# Fitting a nanobody to the ribosomal silencing factor RsfS

This site on RsfS from Eubacteriales mixes oily side chains with charged ones and exposed backbone. A binder has to cover the nonpolar surface while finding partners for any polar groups it takes away from water.

Target sequence: MDSKTMAMAAAKALYDRKGEHVDVIHVADMTIIADYMVLASGNSPIQVRALCDDLQEKMAEQGVDCIRLEGYASGRWIVCDYGDLLVHIFHKEEREFYNLERLWSDGGNVERYEG

Starting nanobody: EVQLVESGGGLVQTGGSLRLSCTASGSISSFDAMGWYRQVPGTQYELVAGINFVGSTYYEDSVKGRFTISRDNAKNTLYLQMNSLKPEDTGMYYCAGFSLRGIKFSWGQGTQVTVSS

Computed backbone of the complex, before any changes:
């Protein structure tokens, strides 16, 4: 599965599970470690962990396994590493604080996933 | 673990300039992005300026045109040039670096900037 298809599958999984502000960022021209990032927010640590669980289940159904998972226990900022795709699931407070998408956004490389 | 040390803060009059420096114990090119955060008294931390691996920059709206972030890989240092300073820029300024693949987020200890009217 190519990196764009993986990014859209991840975005759909997060959106379908009521993740908020699901953004797909094409970063291949801005870093060498990934082609895409997908960001989503949850309203609580429980929801953030649930989004991560559902994401992994949906991606695995398509034959894509998470290589590494960081930050799961806290439920404040989870990174799901799929190689050329990095998925960031934030508690909404952490997302606002880190403002991570601003570091990788140029106005033309971000797509809000809306279904 | 990479350590970050900020310097260059101080007391300055409105309209003045300061240049903040952040020196890393390891190579700054190993971070996927670096940034300057500040805490203005009575507020939460905010990202003031950032720079990513390829050199693209971000600035918070209230500092655009006044602040310039840059890095010098040879000196292993991140800079924030702050011009036309205002009292609302008063706060503790922190250098941060992070890696996208893992949650590796390094803070410095901060440097105080105080802008008098």
């Amino acid at each position: 599965m190519d990196s764009k298809t993986m990014a859209m599958a991840a975005a759909k999984a997060l959106y379908d599970r009521k993740g908020e502000h699901v953004d797909v960022i094409h970063v291949a021209d801005m870093t060498i470690i990934a082609d895409y990032m997908v960001l989503a927010s949850g309203n609580s640590p429980i929801q953030v962990r649930a989004l991560c669980d559902d994401l992994q289940e949906k991606m695995a159904e398509q034959g894509v396994d998470c290589i590494r998972l960081e930050g799961y226990a806290s439920g404040r900022w989870i990174v799901c590493d799929y190689g050329d795709l990095l998925v960031h699931i934030f508690h909404k407070e952490e997302r606002e604080f880190y403002n991570l998408e601003r570091l990788w956004s140029d106005g033309g490389n971000v797509e809000r996933y809306e279904g | 673990e990479v350590q970050l040390v900020e310097s260059g803060g101080g007391l300055v009059q409105t309209g003045g300039s300061l240049r903040l420096s952040c020196t890393a114990s390891g190579s700054i090119s190993s971070f996927d992005a670096m940034g300057w955060y500040r805490q203005v008294p009575g507020t939460q931390y905010e990202l003031v300026a950032g720079i990513n691996f390829v050199g693209s920059t971000y600035y918070e709206d209230s500092v655009k045109g006044r602040f310039t972030i840059s890095r010098d890989n040879a000196k292993n240092t991140l800079y924030l040039q702050m011009n036309s300073l205002k009292p609302e820029d008063t706060g503790m300024y922190y250098c941060a670096g992070f890696s996208l693949r893992g949650i590796k987020f390094s803070w410095g200890q901060g440097t105080q900037v105080t802008v008098s009217s």

All structures and binding outcomes here come from computer prediction, and none is measured. Numbering runs sequentially along each chain, without an antibody numbering scheme. Each design modifies the reference, meaning the best design so far, and is compared with it.

## V54→I and Y58→E

In the nanobody's CDR2, V54 rests against target M30 and Y58 against target R102. What is the expected outcome of these substitutions?

Prediction: Probably diminished binding, so the starting reference stays. I54 still meets M30, E58 forms a salt bridge with R102, and nanobody Y59 adds a backbone hydrogen bond to that arginine. An exposed ion pair may not repay the loss of an aromatic ring, though either substitution could be responsible.

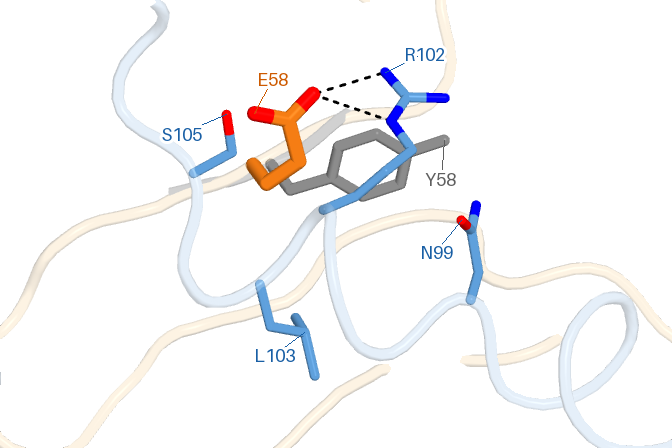
Y58→E near target R102 and L103, with the old side chain gray, the new one orange and target residues blue. Throughout, dashed lines are the polar contacts of just the one model drawn; only those that persist from model to model count as bonds in the text.

## A33→S, F98→M and L100→I

CDR1's A33 grazes target L103 and W104. In CDR3, F98 contacts target L103, and L100 nestles among target I33, H88, L100 and W104. What's the likely effect of changing all three?

Prediction: Likely a gain in binding, and this becomes the reference. S33 only brushes L103. M98 reaches target W77, Y98 and L100, while I100 contacts target M37, L86, L100 and W104. Flexible methionine and branched isoleucine may fit this oily surface better, but the credit cannot be divided.

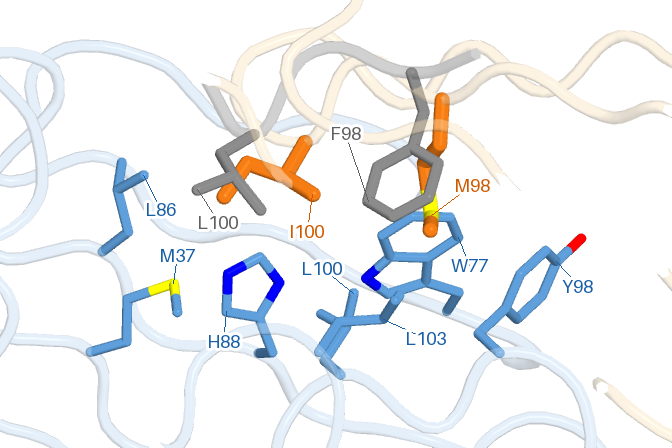
L100→I and F98→M among target M37, W77, L86, Y98 and L100.

## D32→Y, S56→G and G102→A

CDR1's D32 leans on target I33. CDR2's S56 skims target M30, and CDR3's G102 skims target R68 and E70. How is binding affected?

Prediction: Very negatively, with no reliable placement of the nanobody. The reference stands. Tyrosine may crowd the interface, or exchanging glycines may disturb the loops, and this design cannot separate those explanations.

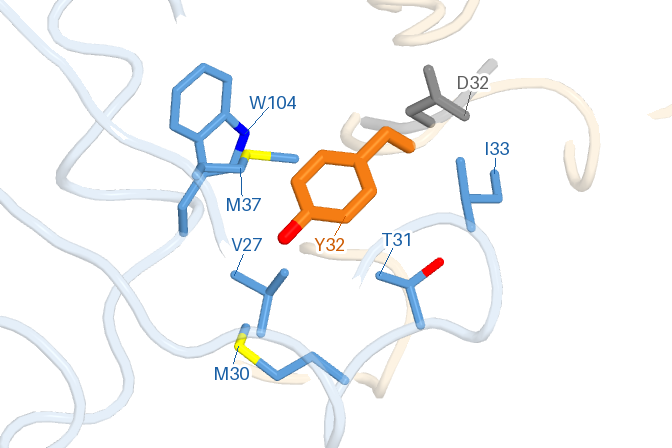
D32→Y near target M30, T31, I33 and W104.

## I100→D

Nanobody I100 sits against target M37, L86, L100 and W104. Is there any binding benefit from aspartate here?

Prediction: None. It is a liability and is dropped. The nanobody shifts, and D100 trades the nonpolar contacts for a salt bridge with target R68. Nanobody K104 also pairs with target E70, but these charge pairs apparently cannot make up for vacating the pocket.

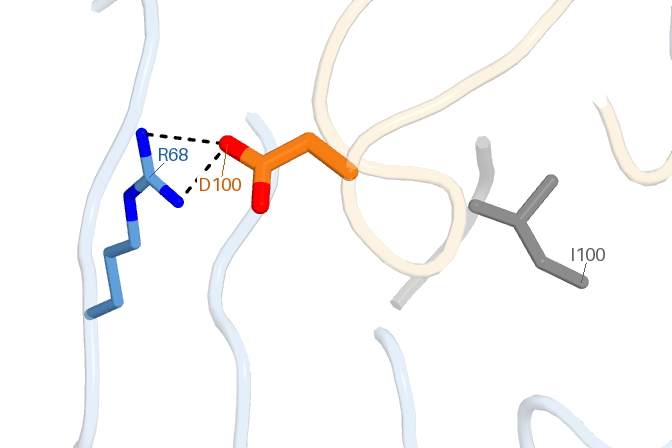
I100→D and target R68, with the old binder laid onto the new pose.

## R101→L

CDR3's R101 hydrogen-bonds to the backbone of target I33 and G83, forms a salt bridge with target D81 and lies against target L86. What outcome is expected with leucine?

Prediction: Probably greatly diminished binding, and no dependable complex emerges. Arginine stays. Leucine offers neither a charge nor side-chain hydrogen bonds, so it presumably removes a polar anchor.

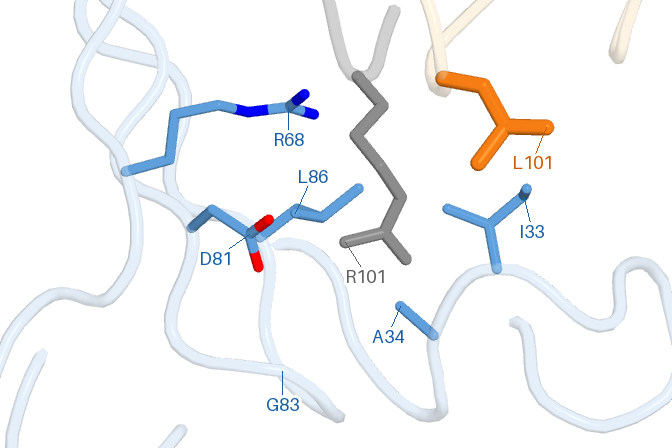
R101→L beside target I33, D81, G83 and L86.

## I100→A

Nanobody I100 fills the space between target M37, L86, L100 and W104. What's the likely effect of alanine?

Prediction: Likely a loss in binding, so isoleucine is retained. A100 still reaches target M37 and W104 but loses target L86 and L100. A methyl group seems too small to fill the pocket.

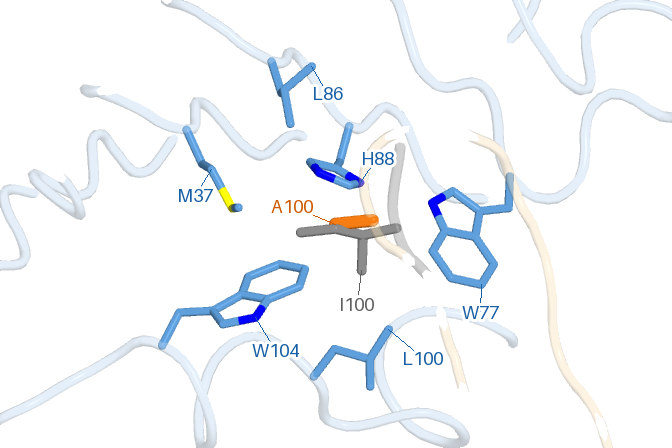
I100→A among target M37, L86, L100 and W104.

## V54→P

CDR2's V54 lies against target M30. How does proline affect binding?

Prediction: Positively, giving a new reference. P54 keeps the same partner, so contacts alone do not explain the gain. Proline restricts backbone rotation and may hold the loop in a shape suited to binding.

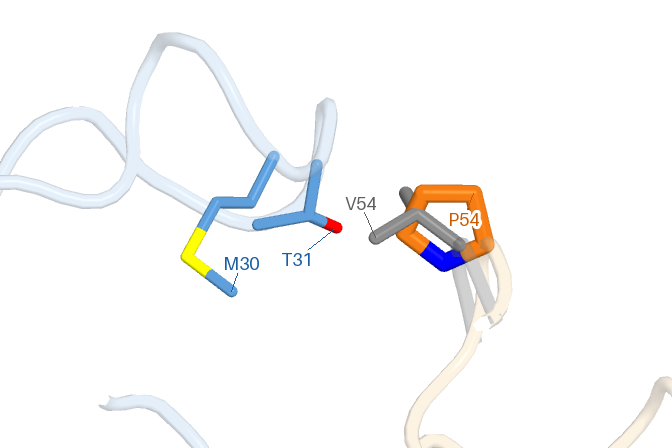
V54→P next to target M30 and T31.

## M34→F and N52→D

CDR1's M34 has no persistent contact with the target. CDR2's N52 hydrogen-bonds to the backbone of target L103 and rests on target W104. Does this pair bring any binding benefit?

Prediction: None. It is a severe liability, leaving the binding geometry uncertain, and is discarded. Aspartate lacks the amide that can donate a hydrogen bond to a backbone carbonyl. Phenylalanine might also disturb the nanobody's core.

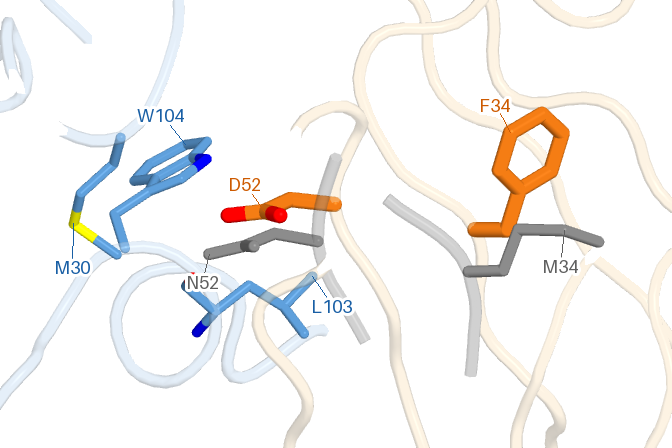
N52→D and M34→F, shown with target M30, L103 and W104.

## N52→M

Here only N52 changes, with its hydrogen bond to target L103 and its contact with target W104. What is the expected outcome of methionine?

Prediction: Probably much weaker binding, so the reference holds. M52 touches target T31, L103 and W104, but the hydrogen bond disappears and nanobody P54 loses target M30. Nonpolar contact appears a poor replacement for a well-placed amide.

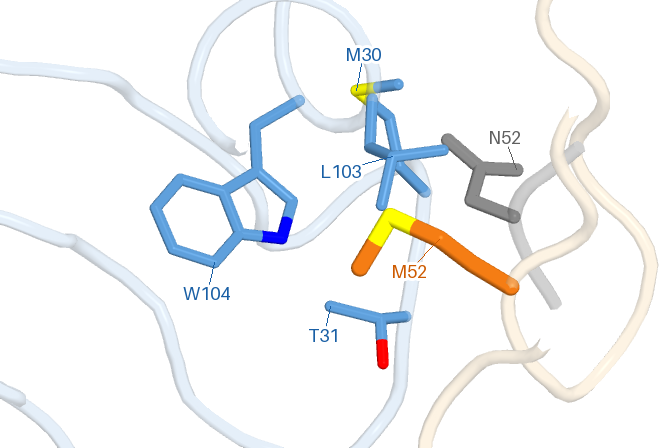
N52→M among target M30, T31, L103 and W104.

## I100→W

In the current reference, nanobody I100 contacts target M37, W77, L86, L100 and W104. What's the likely effect of tryptophan?

Prediction: Likely a large loss in binding, with no trustworthy arrangement of the pair. Isoleucine remains. The rigid indole is probably too bulky for a pocket that alanine underfills.

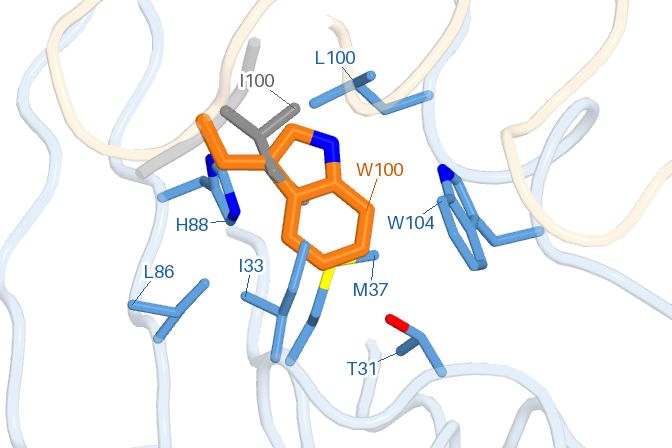
I100→W surrounded by target I33, M37, L86, H88 and W104.

## S56→Y and S99→R

CDR2's S56 makes glancing contact with target M30, as CDR3's S99 does with target W77. How is binding affected by these larger side chains?

Prediction: Positively, and both enter the reference. Y56 lies against target M30 and D106, while R99 still only grazes W77. Nanobody I100 loses contact with target L86 and L100. The added aromatic surface is a plausible explanation, but neither substitution is tested alone.

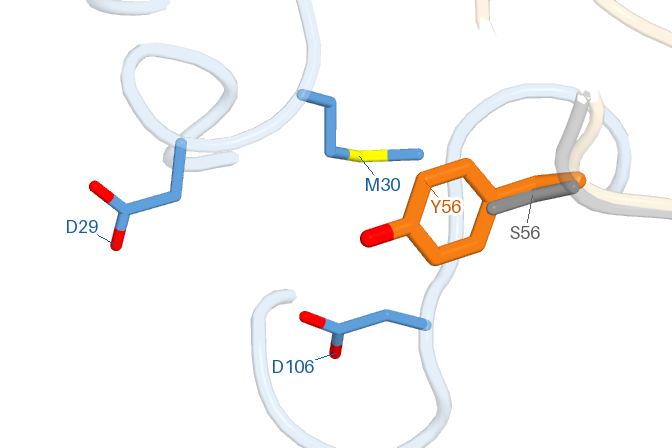
S56→Y near target D29, M30 and D106.

## Y58→R, R99→K and G102→T

Nanobody Y58 rests on target R102, while nanobody R99 and G102 lightly touch target W77 and E70, respectively. Is there any binding benefit from this set?

Prediction: None. It is a major liability and is set aside. R58 contacts target R102 and L103, K99 makes no lasting contact, and T102 stays marginal. Hydrogen bonds from nanobody Y37 to target F97 and from nanobody R101 to target G83 vanish. Repulsion between arginines or strain in CDR3 could contribute.

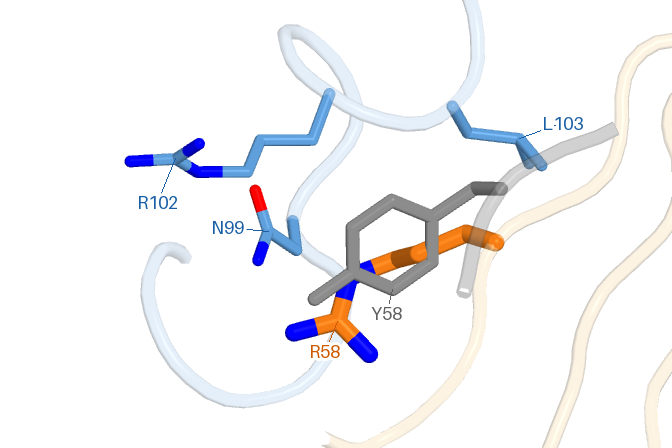
Y58→R beside target N99, R102 and L103.

## I100→E

Nanobody I100 now touches target M37, H88 and W104. What outcome is expected with glutamate?

Prediction: Probably sharply diminished binding, leaving the reference in place. Like aspartate, E100 gives up the pocket contacts for a salt bridge with target R68. Burying a carboxylate is costly, which may explain why both acids favor the arginine.

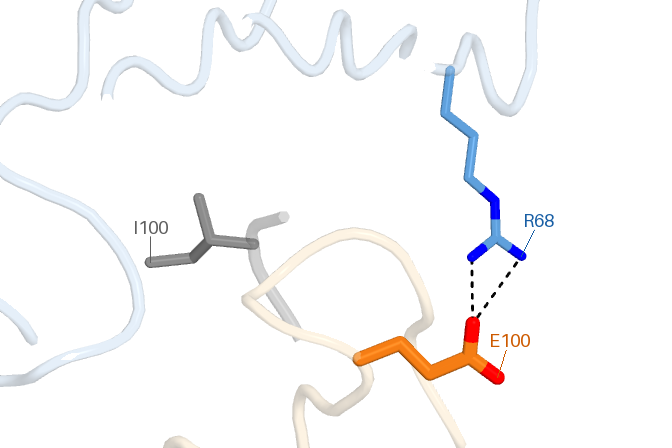
I100→E and target R68, with the old binder overlaid on the new pose.

## F53→L

CDR2's F53 only brushes target W104. What's the likely effect of leucine?

Prediction: Likely no real change, and the reference keeps phenylalanine. L53 has no consistent partner on the target, suggesting that the ring contributes little here.

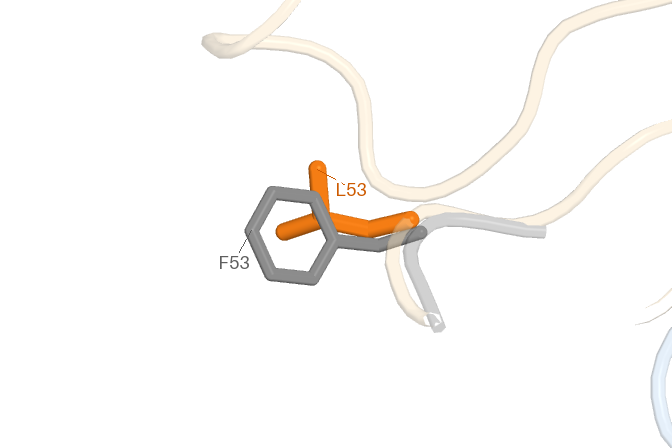
F53→L, with no target residue close enough to draw.

## Y58→E and R101→S

Nanobody Y58 contacts target R102, and nanobody R101 engages target I33, D81, G83 and L86. How is binding affected by replacing both?

Prediction: Very negatively, with no convincing docked position, so neither is kept. Serine is uncharged and probably too short to rebuild the arginine's network. This agrees with R101→L, although E58 may add to the loss.

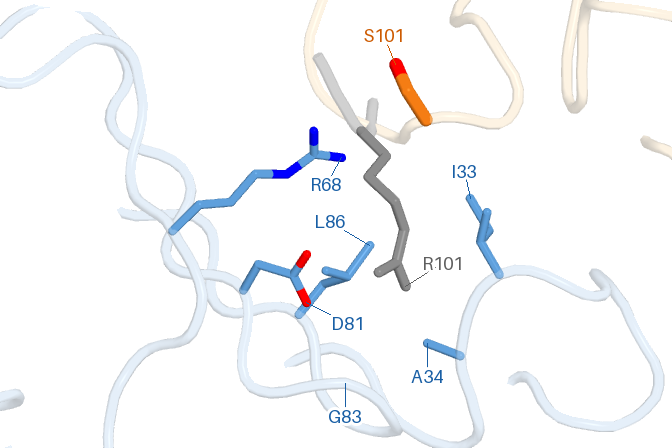
R101→S near target I33, R68, D81 and G83.

## S33→G

CDR1's S33 just reaches target L103. Does glycine offer any binding benefit?

Prediction: None. It is a large liability, and serine stays. G33 still grazes L103, while the nanobody's framework L47 loses its contact with that leucine. So small a change in contacts hardly explains the loss, but glycine may loosen CDR1.

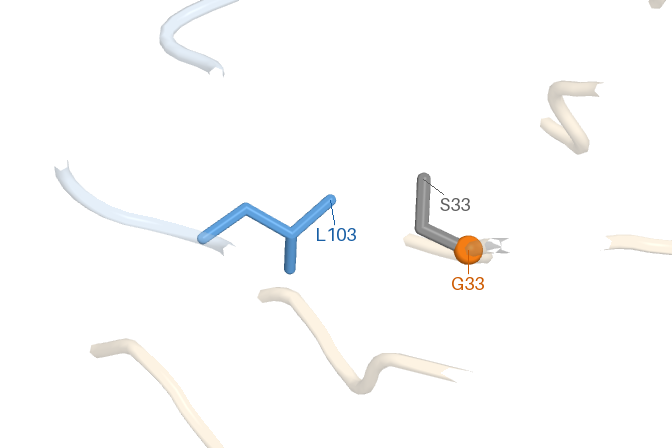
S33→G beside target L103.

## N52→S, F53→L and G102→Y

Nanobody N52 bonds to target L103's backbone and touches target W104. Nanobody F53 skims W104, and nanobody G102 skims target E70. What is the expected outcome?

Prediction: Probably much poorer binding, and the reference is unchanged. S52 bonds to target M30's backbone instead, L53 meets target I32, and Y102 meets target R68. Nanobody P54 loses target W104, and nanobody M98 loses target W77. Since F53→L alone is neutral, suspicion falls on the other substitutions.

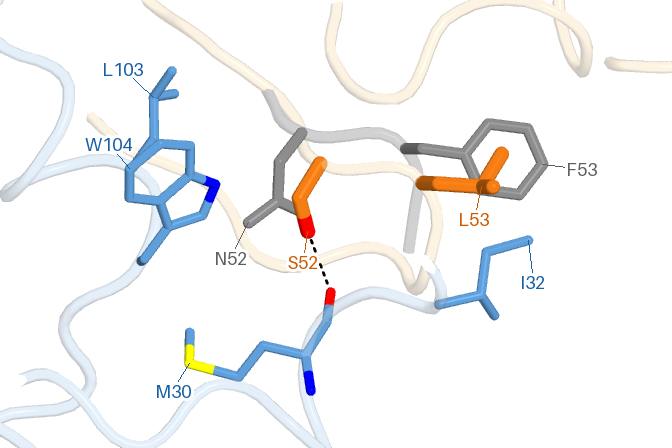
N52→S and F53→L with target M30, I32, L103 and W104.

## K104→L

CDR3's K104 makes no sustained contact with the target. What's the likely effect of leucine?

Prediction: Likely a gain in binding, making this the reference. L104 has no regular target partner either, so contacts leave the gain unexplained. An effect on CDR3's shape or charge is possible.

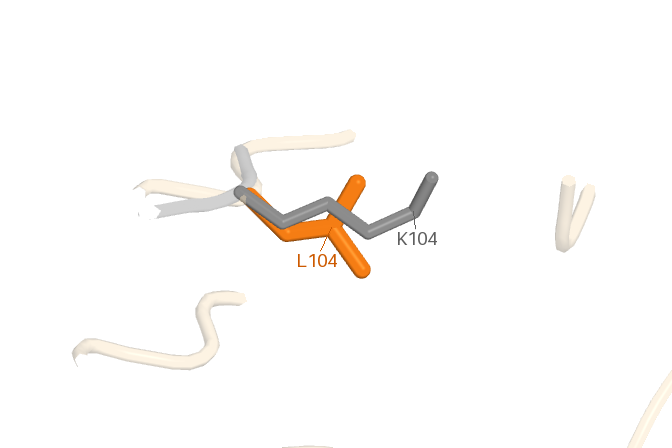
K104→L, with no target residue within drawing range.

## What RsfS wants from a binder

The best design carries A33→S, V54→P, S56→Y, F98→M, S99→R, L100→I and K104→L. It is predicted to bind far better than the starting nanobody, through a confidently modelled interface.

Final nanobody: EVQLVESGGGLVQTGGSLRLSCTASGSISSFDSMGWYRQVPGTQYELVAGINFPGYTYYEDSVKGRFTISRDNAKNTLYLQMNSLKPEDTGMYYCAGMRIRGILFSWGQGTQVTVSS

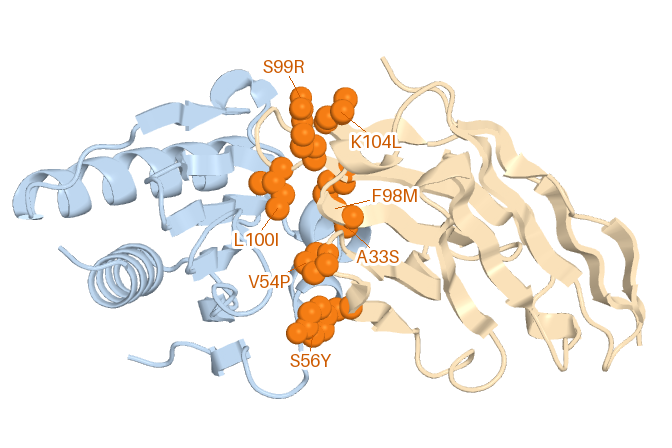
The final complex, with the target pale blue, the nanobody pale orange and the substituted side chains as orange spheres.

The predictions favor a medium-sized aliphatic side chain at nanobody position 100, where isoleucine finally contacts target M37, V79 and H88. They also favor two precise polar anchors: nanobody R101 for target D81 and the backbone of target I33 and G83, and nanobody N52 for the backbone of target L103.

Around these, the favored design covers target W77 with M98 and I103, target F97 with Y37, Y45, F105 and W107, target M30 with P54 and Y56, and target R102 with Y58. Leucine is preferred to lysine at nanobody position 104, while position 53 tolerates phenylalanine or leucine.

The predictions argue against acids, alanine or tryptophan at nanobody position 100, replacing either polar anchor, and glycine at 33. Charging position 58 or enlarging G102 also looks risky, though these changes appear only in combinations. A new salt bridge seems poor compensation here for lost nonpolar fit.